# Side-chain preferences of a minibinder for a Haloprofundus RiPP protein

The binder covered a face of β-strands and adjoining loops on its target, a CGCGG family rSAM-modified RiPP protein from Haloprofundus. This largely polar surface ran from a loop bearing arginine and histidine to the cysteine- and glycine-rich motif that names the family.

Target sequence: MTSVTHDEVESITDRVHHNSWSANLEKPQHAADRELVVAQAKDAVEHTASDHHVNLVTHGDHGHPETYLFAELEAAFGNDATWEYVEQCGCGGHVTRVHVQ

Starting 93-residue minibinder: SFLKKVIRELKRIMKITDYKEFAREMRDLLFEVQEKDEELEELVDKIESKFWSIERRYKKQGKSDEEIMKALKKEYPKGFEKILKKLAELENQ

Computed backbone of the complex, before any changes:
């Protein structure tokens, strides 16, 4: 397998998580690039084991994730995961919890 | 060593006086720790759940960001005790 991808987005994690965990999508590079947030959110869900969840902590500069992220999650995982908005944390990030089935 | 990095970063972050910056830096550190090991990930999840609960409770009571940060700074060293112990064990293997 080559290291090149169509969008050349670096994975947010190097392992499949068999626990509940959080994906850090509020780094400076995420503030500058909403498309990166979406790509790495999908990557985080793909690296979450069945019957576990990931908290997608998205950068506050992109506003509420319902406006841009939820449609992408539906398109990619509509039958394989469910999600809910949790809250905006003190760090400024928005938390979406994705439960992988 | 990663243990020494975590100790150094925790000390630095505890000196931050802006709440949003403090919360962001602490979460960045915890998210890096979670990636190292599944037991560390469980410990991080417990810390995050507890500290999020504190933030939610204090905000509901009308507490200021400074009051919330003071409460979190009291609790974070306690939460890190198990993390530091586990990191030391991993580095001795």
């Amino acid at each position: 397998m080559t290291s090149v991808t169509h969008d050349e987005v670096e994975s947010i994690t190097d392992r499949v998580h068999h626990n509940s965990w959080s994906a850090n999508l509020e780094k400076p590079q995420h503030a500058a690039d909403r498309e990166l947030v979406v790509a790495q959110a999908k990557d985080a869900v793909e690296h979450t084991a069945s019957d576990h969840h990931v908290n997608l902590v998205t950068h506050g500069d992109h506003g509420h994730p319902e406006t841009y992220l939820f449609a992408e999650l539906e398109a990619a995982f509509g039958n394989d995961a469910t999600w809910e908005y949790v809250e905006q944390c003190g760090c400024g990030g928005h938390v979406t919890r994705v439960h992988v089935q | 060593s990663f243990l020494k990095k975590v100790i150094r970063e925790l000390k630095r972050i505890m000196k931050i006086t802006d709440y949003k910056e403090f919360a962001r830096e602490m979460r960045d550190l915890l998210f890096e720790v979670q990636e190292k090991d599944e037991e560390l990930e469980e410990l991080v999840d417990k810390i995050e759940s507890k500290f999020w609960s504190i933030e939610r409770r204090y905000k509901k009571q009308g507490k200021s960001d400074e009051e919330i940060m003071k409460a979190l700074k009291k609790e974070y060293p306690k939460g890190f005790e198990k993390i530091l112990k586990k990191l030391a064990e991993l580095e001795n293997q």

The binder made contact through helices 2 and 3. All structures and effects on binding were computed predictions rather than measurements. Each candidate was made from the working design, the best obtained up to that point. Residues below are the binder's unless assigned to the target.

1. Judged against the starting design, E41S with E42Q diminished predicted binding. In helix 3, E41 had formed a salt bridge with target R15, hydrogen-bonded to target H17 and rested against target N19 and W21. The short, neutral serine only hydrogen-bonded to target N19, while position 42 stayed peripheral, suggesting that lost charge and reach were responsible.

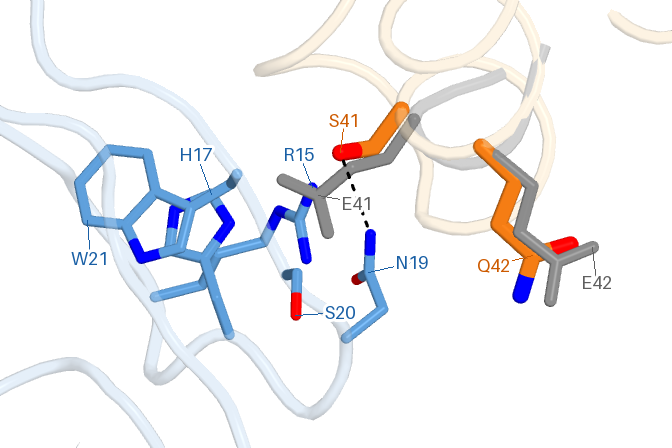
E41S and E42Q beside target R15, H17 and N19, with old side chains gray, new ones orange and target residues blue. Each close-up shows one of several predicted models, with close polar atoms joined by dashes; only those that persist from model to model count as bonds in the text.

2. In the D37L and E41K variant, predicted binding was far weaker. Loop residue D37 had only grazed target R15, whereas lysine reversed the charge of that arginine's partner at position 41. Repulsion was plausible, but the variant could not be placed reliably.

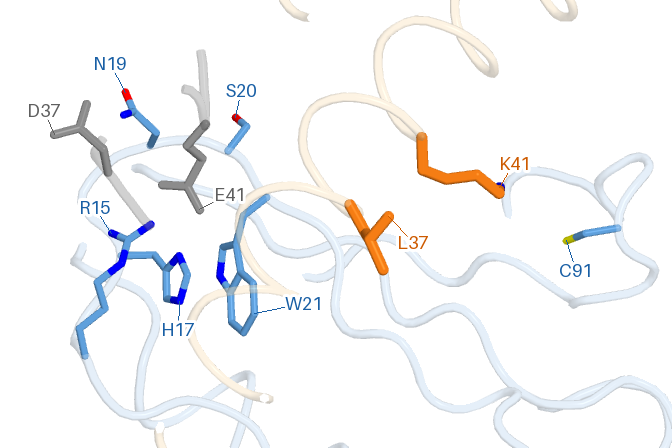
E41K and D37L laid onto the earlier design's pose, with target R15, H17 and N19.

3. The predicted effect of E41L with D45M on target engagement was a large reduction. Leucine could not supply the polar bonds of E41, and D45 had merely brushed target S20. No dependable pose emerged to show the new contacts.

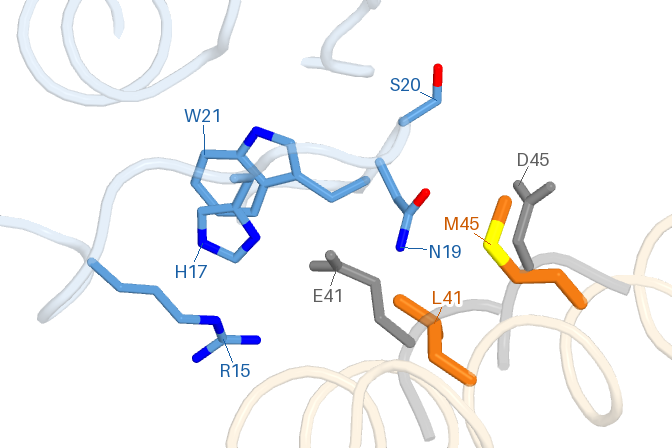
E41L and D45M with target R15, H17 and S20.

4. Against the working design, R24Q, Q34E and E41L greatly diminished modelled binding. In helix 2, R24 and Q34 had hydrogen-bonded to the target backbone at E26 and S22, respectively. Changing them alongside E41 may have loosened several attachments at once, although the pose was again uncertain.

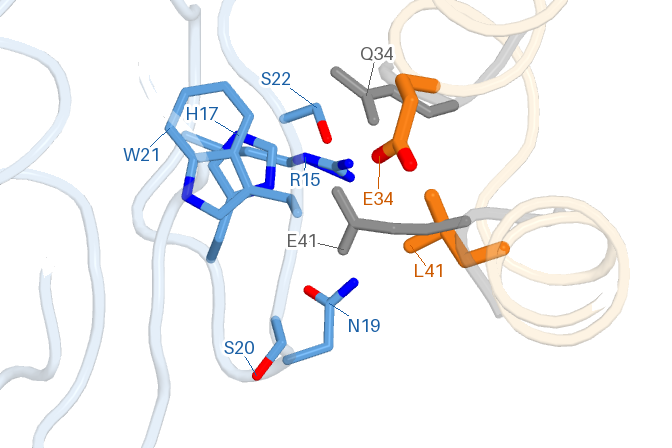
E41L and Q34E with target R15, W21 and S22.

5. With A23L, E35W and D45Q, the computed association was far weaker. L23 lay against target G90 and C91, and Q45 hydrogen-bonded to target N55. W35 exchanged a hydrogen bond to target T13 for packing against target T13, H17 and W21. Y19, R27 and Q34 all lost packing, so the added bulk may have unseated helix 2.

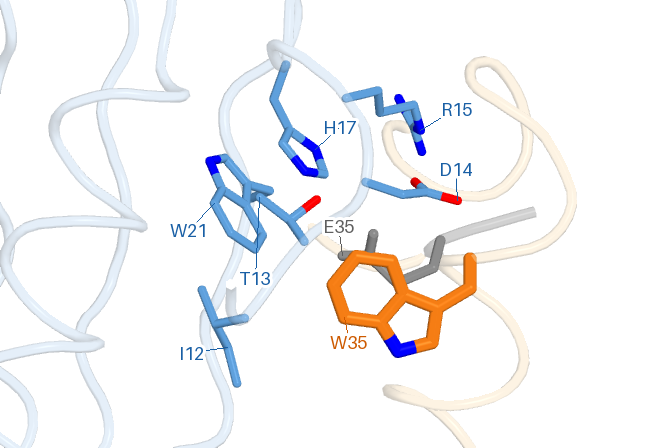
E35W with target T13, H17 and W21.

6. D28N with E38D reduced predicted engagement. N28 kept the hydrogen bond to target N24, and D38 added a salt bridge to target R15. However, R27 left target C89 and F31 left target V57, losses that perhaps outweighed the new charge pair.

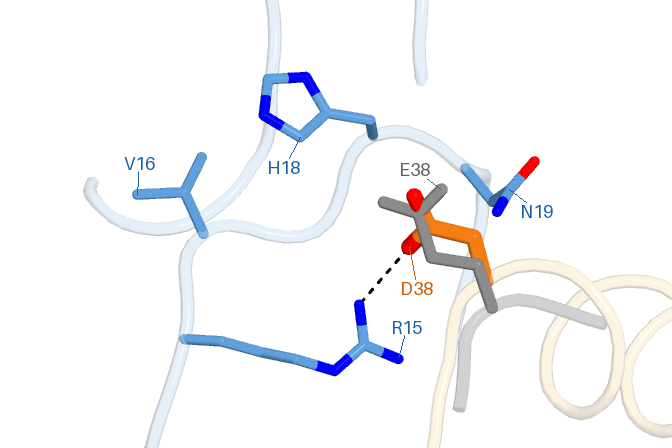
E38D with target R15 and N19.

7. Judged against the working design, R27L, E55R and R57E improved predicted binding. E55 had scarcely reached the target, whereas R55 formed a salt bridge with target E87, hydrogen-bonded to the backbone of target Q88 and lay against target C89. Position 27 shifted from target C89 to C91, and position 57 made no lasting contact. A long cation beside the acidic strand offered a likely, though unisolated, explanation. All three edits were carried forward.

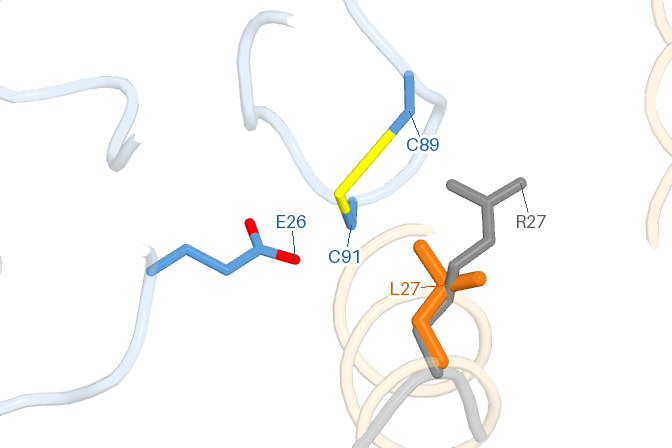
R27L with target E26, C89 and C91.

8. In the F31M and E35M variant, binding was predicted to be far weaker than in the new working design. F31 had covered target S22, N24 and V57, and methionine exchanged the first of these for target A23. M35 replaced hydrogen bonds to target T13 and R15 with packing against target T13 and H17. Losing either the rigid ring or the polar bonds could have been costly.

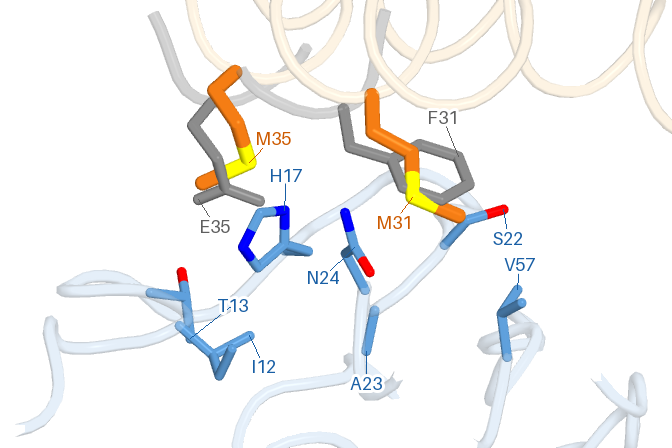
E35M and F31M with target T13, H17, N24 and V57.

9. The computed effect of S49D with W52I was improved engagement. Position 49, previously without a stable partner, formed a salt bridge with target R97. Tryptophan had touched target E87, C89 and V95, while the smaller isoleucine sat against target V86 and E87. D45 also gained a hydrogen bond to target H53, suggesting that helix 3 fitted better even as helix 2 gave up some contacts. Both edits were retained.

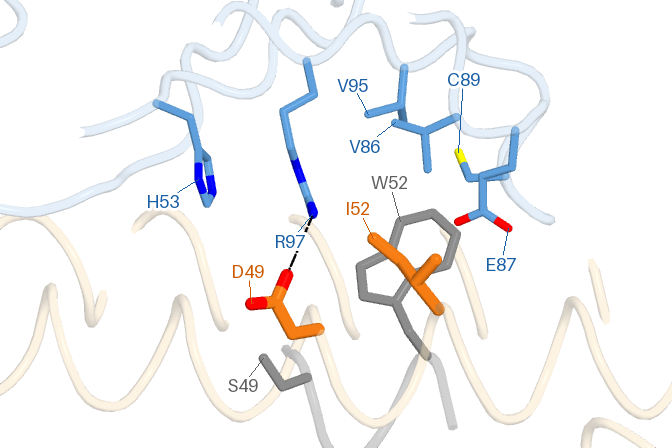
W52I and S49D with target V86, E87 and R97.

10. Relative to the working design, E42Q, D45L and I52H diminished expected binding. Q42 and H52 gained hydrogen bonds to target N19 and E87, respectively. Leucine could not keep the bond from position 45 to target H53, however, and D49 parted from target R97. The aspartate contacts may have been worth more than their replacements.

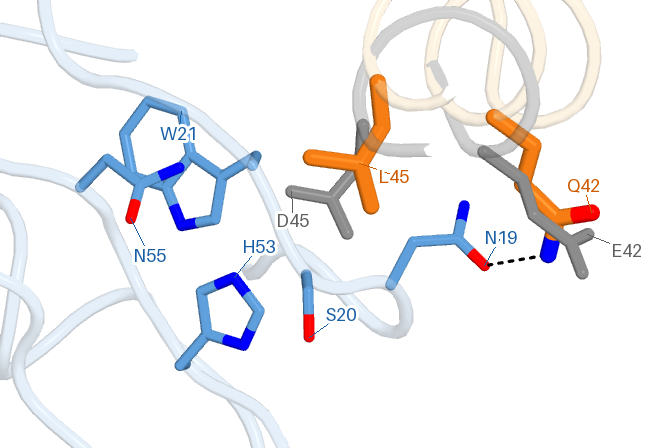
D45L and E42Q with target N19, S20 and H53.

11. In the Y19H and E41N variant, the modelled association was much weaker. Histidine lost the tyrosine's packing against target G90. Asparagine still hydrogen-bonded to target R15 and H17 but could not form a salt bridge, consistent with a need for negative charge, although the loss at position 19 may also have contributed.

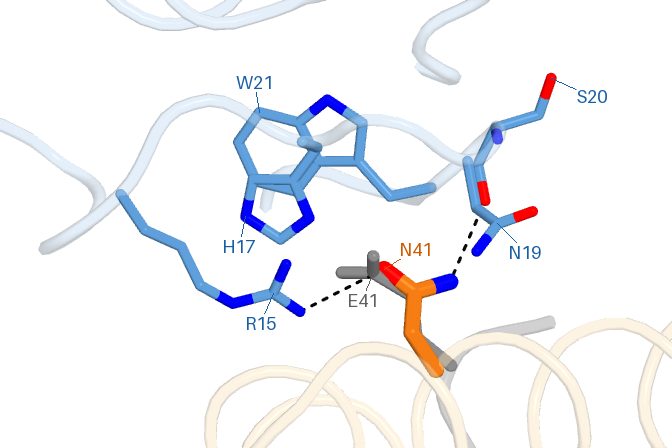
E41N with target R15, H17 and S20.

12. E48M with F51G improved predicted engagement. Neither helix 3 position had held a steady contact in the working design; afterwards, M48 only skimmed target S22 and G51 remained unengaged. Elsewhere, E41 gained a hydrogen bond to target N19, while K20 and A23 left target C91. These contacts did not clearly explain the gain. Both edits entered the working design.

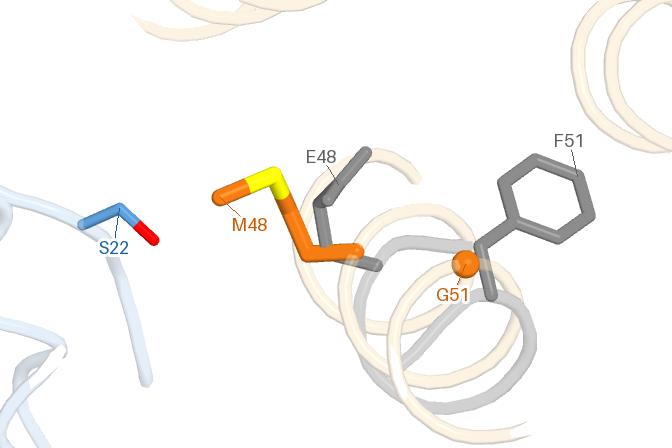
E48M and F51G with target S22.

13. Judged against the working design, E38D with G51A left predicted binding essentially unchanged. The shorter D38 kept its backbone hydrogen bond to target N19 but lost the salt bridge that E38 by then made with target R15. E35 paired with that arginine instead, possibly compensating, and A51 found no stable partner. Neither edit was kept.

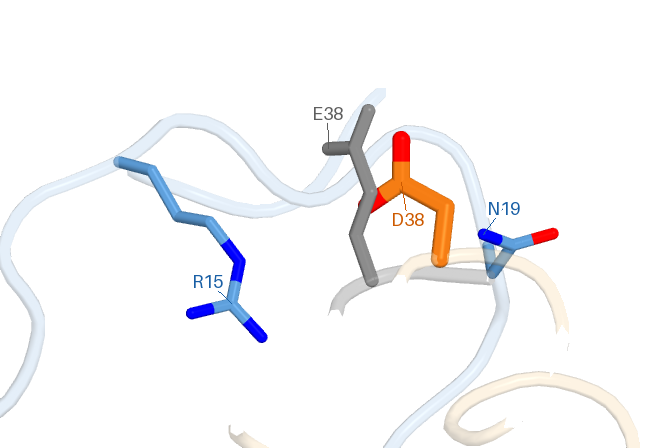
E38D with target R15 and N19.

14. With F31N and D45N, computed binding was far weaker. N31 hydrogen-bonded to the backbone of target S22 and touched target N24, but no longer covered target A23 or V57. N45 lost the hydrogen bond to target H53. Small neutral amides apparently substituted poorly for the broad ring, the carboxylate or both.

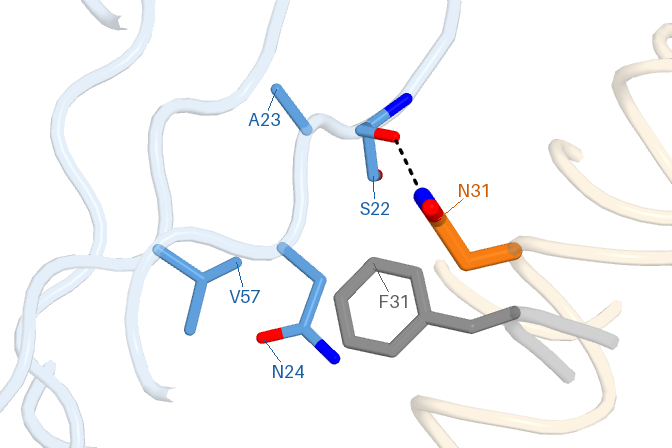
F31N with target S22, A23, N24 and V57.

15. K20E with R56L gave predicted engagement comparable to that of the working design. Position 20 only grazed target G90 and C91 with either charge. Leucine gave up the hydrogen bond from R56 to the backbone of target V86, suggesting that this bond was dispensable. The edits were not adopted.

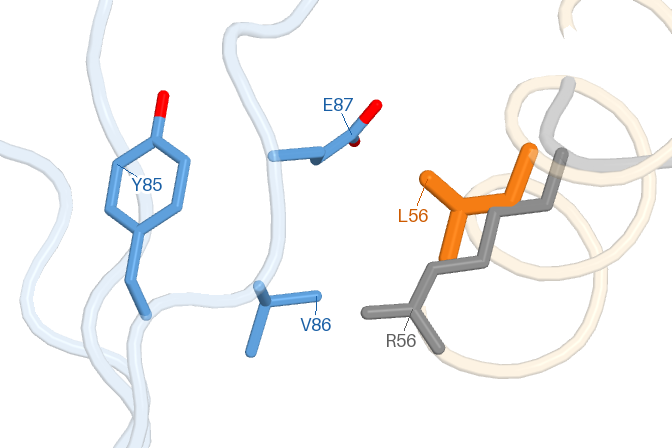
R56L with target Y85, V86 and E87.

16. Against the working design, E41I, I52L and K59M sharply diminished modelled binding. I41 leaned on target W21 in place of the polar network with target R15, H17 and N19. Position 52 moved from target V86 and E87 to V95, while position 59 stayed marginal. Loss of the network was the likeliest cause.

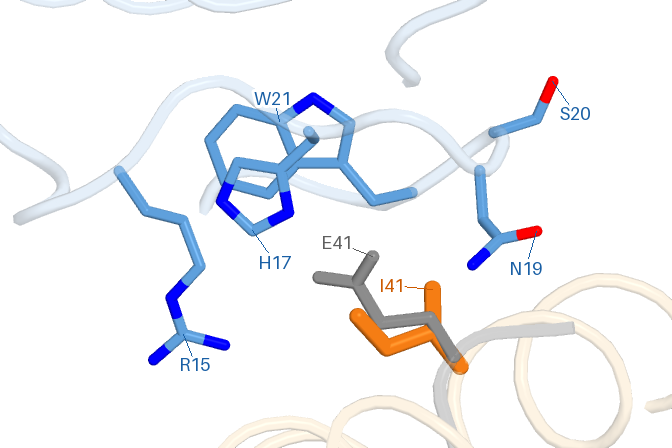
E41I with target R15, H17, N19 and W21.

17. In the L27H, F31T and E41Y variant, predicted binding was far weaker. H27 reached target N24 from a previously marginal position, but T31 kept none of the phenylalanine's packing. Y41 touched target W21 and hydrogen-bonded to target S22, abandoning target R15, H17 and N19. These new contacts seemingly could not replace the old ones.

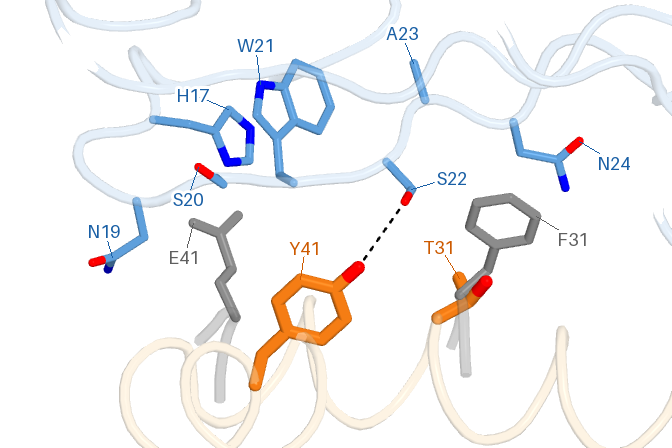
E41Y and F31T with target H17, W21, S22 and N24.

Candidate 12 was the best design overall. It carried R27L, E48M, S49D, F51G, W52I, E55R and R57E, had a confidently modelled interface, and was predicted to bind far better than the start.

Final sequence: SFLKKVIRELKRIMKITDYKEFAREMLDLLFEVQEKDEELEELVDKIMDKGISIRREYKKQGKSDEEIMKALKKEYPKGFEKILKKLAELENQ

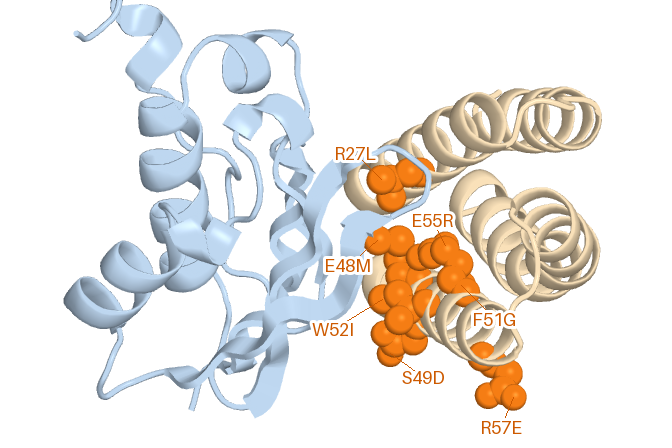
The final complex, with the target pale blue, the binder pale orange and side chains that differ from the start as orange spheres.

Because no edit was made alone, the preferences at individual positions remained inferences. The predictions most consistently favored glutamate at position 41, facing target R15, H17 and N19, and phenylalanine at position 31, spread over target S22, A23, N24 and V57. Along helix 3, they favored aspartates at 45 and 49 for target H53 and R97, a compact hydrophobic residue at 52 beside target V86, and arginine at 55 for target E87. Y19, R24 and Q34 supplied supporting contacts from helix 2, while positions 20 and 56 appeared tolerant. The predictions disfavored neutral or positive residues at 41, loss of the aromatic ring at 31 and loss of the acid at 45, even when the replacements made new contacts of their own.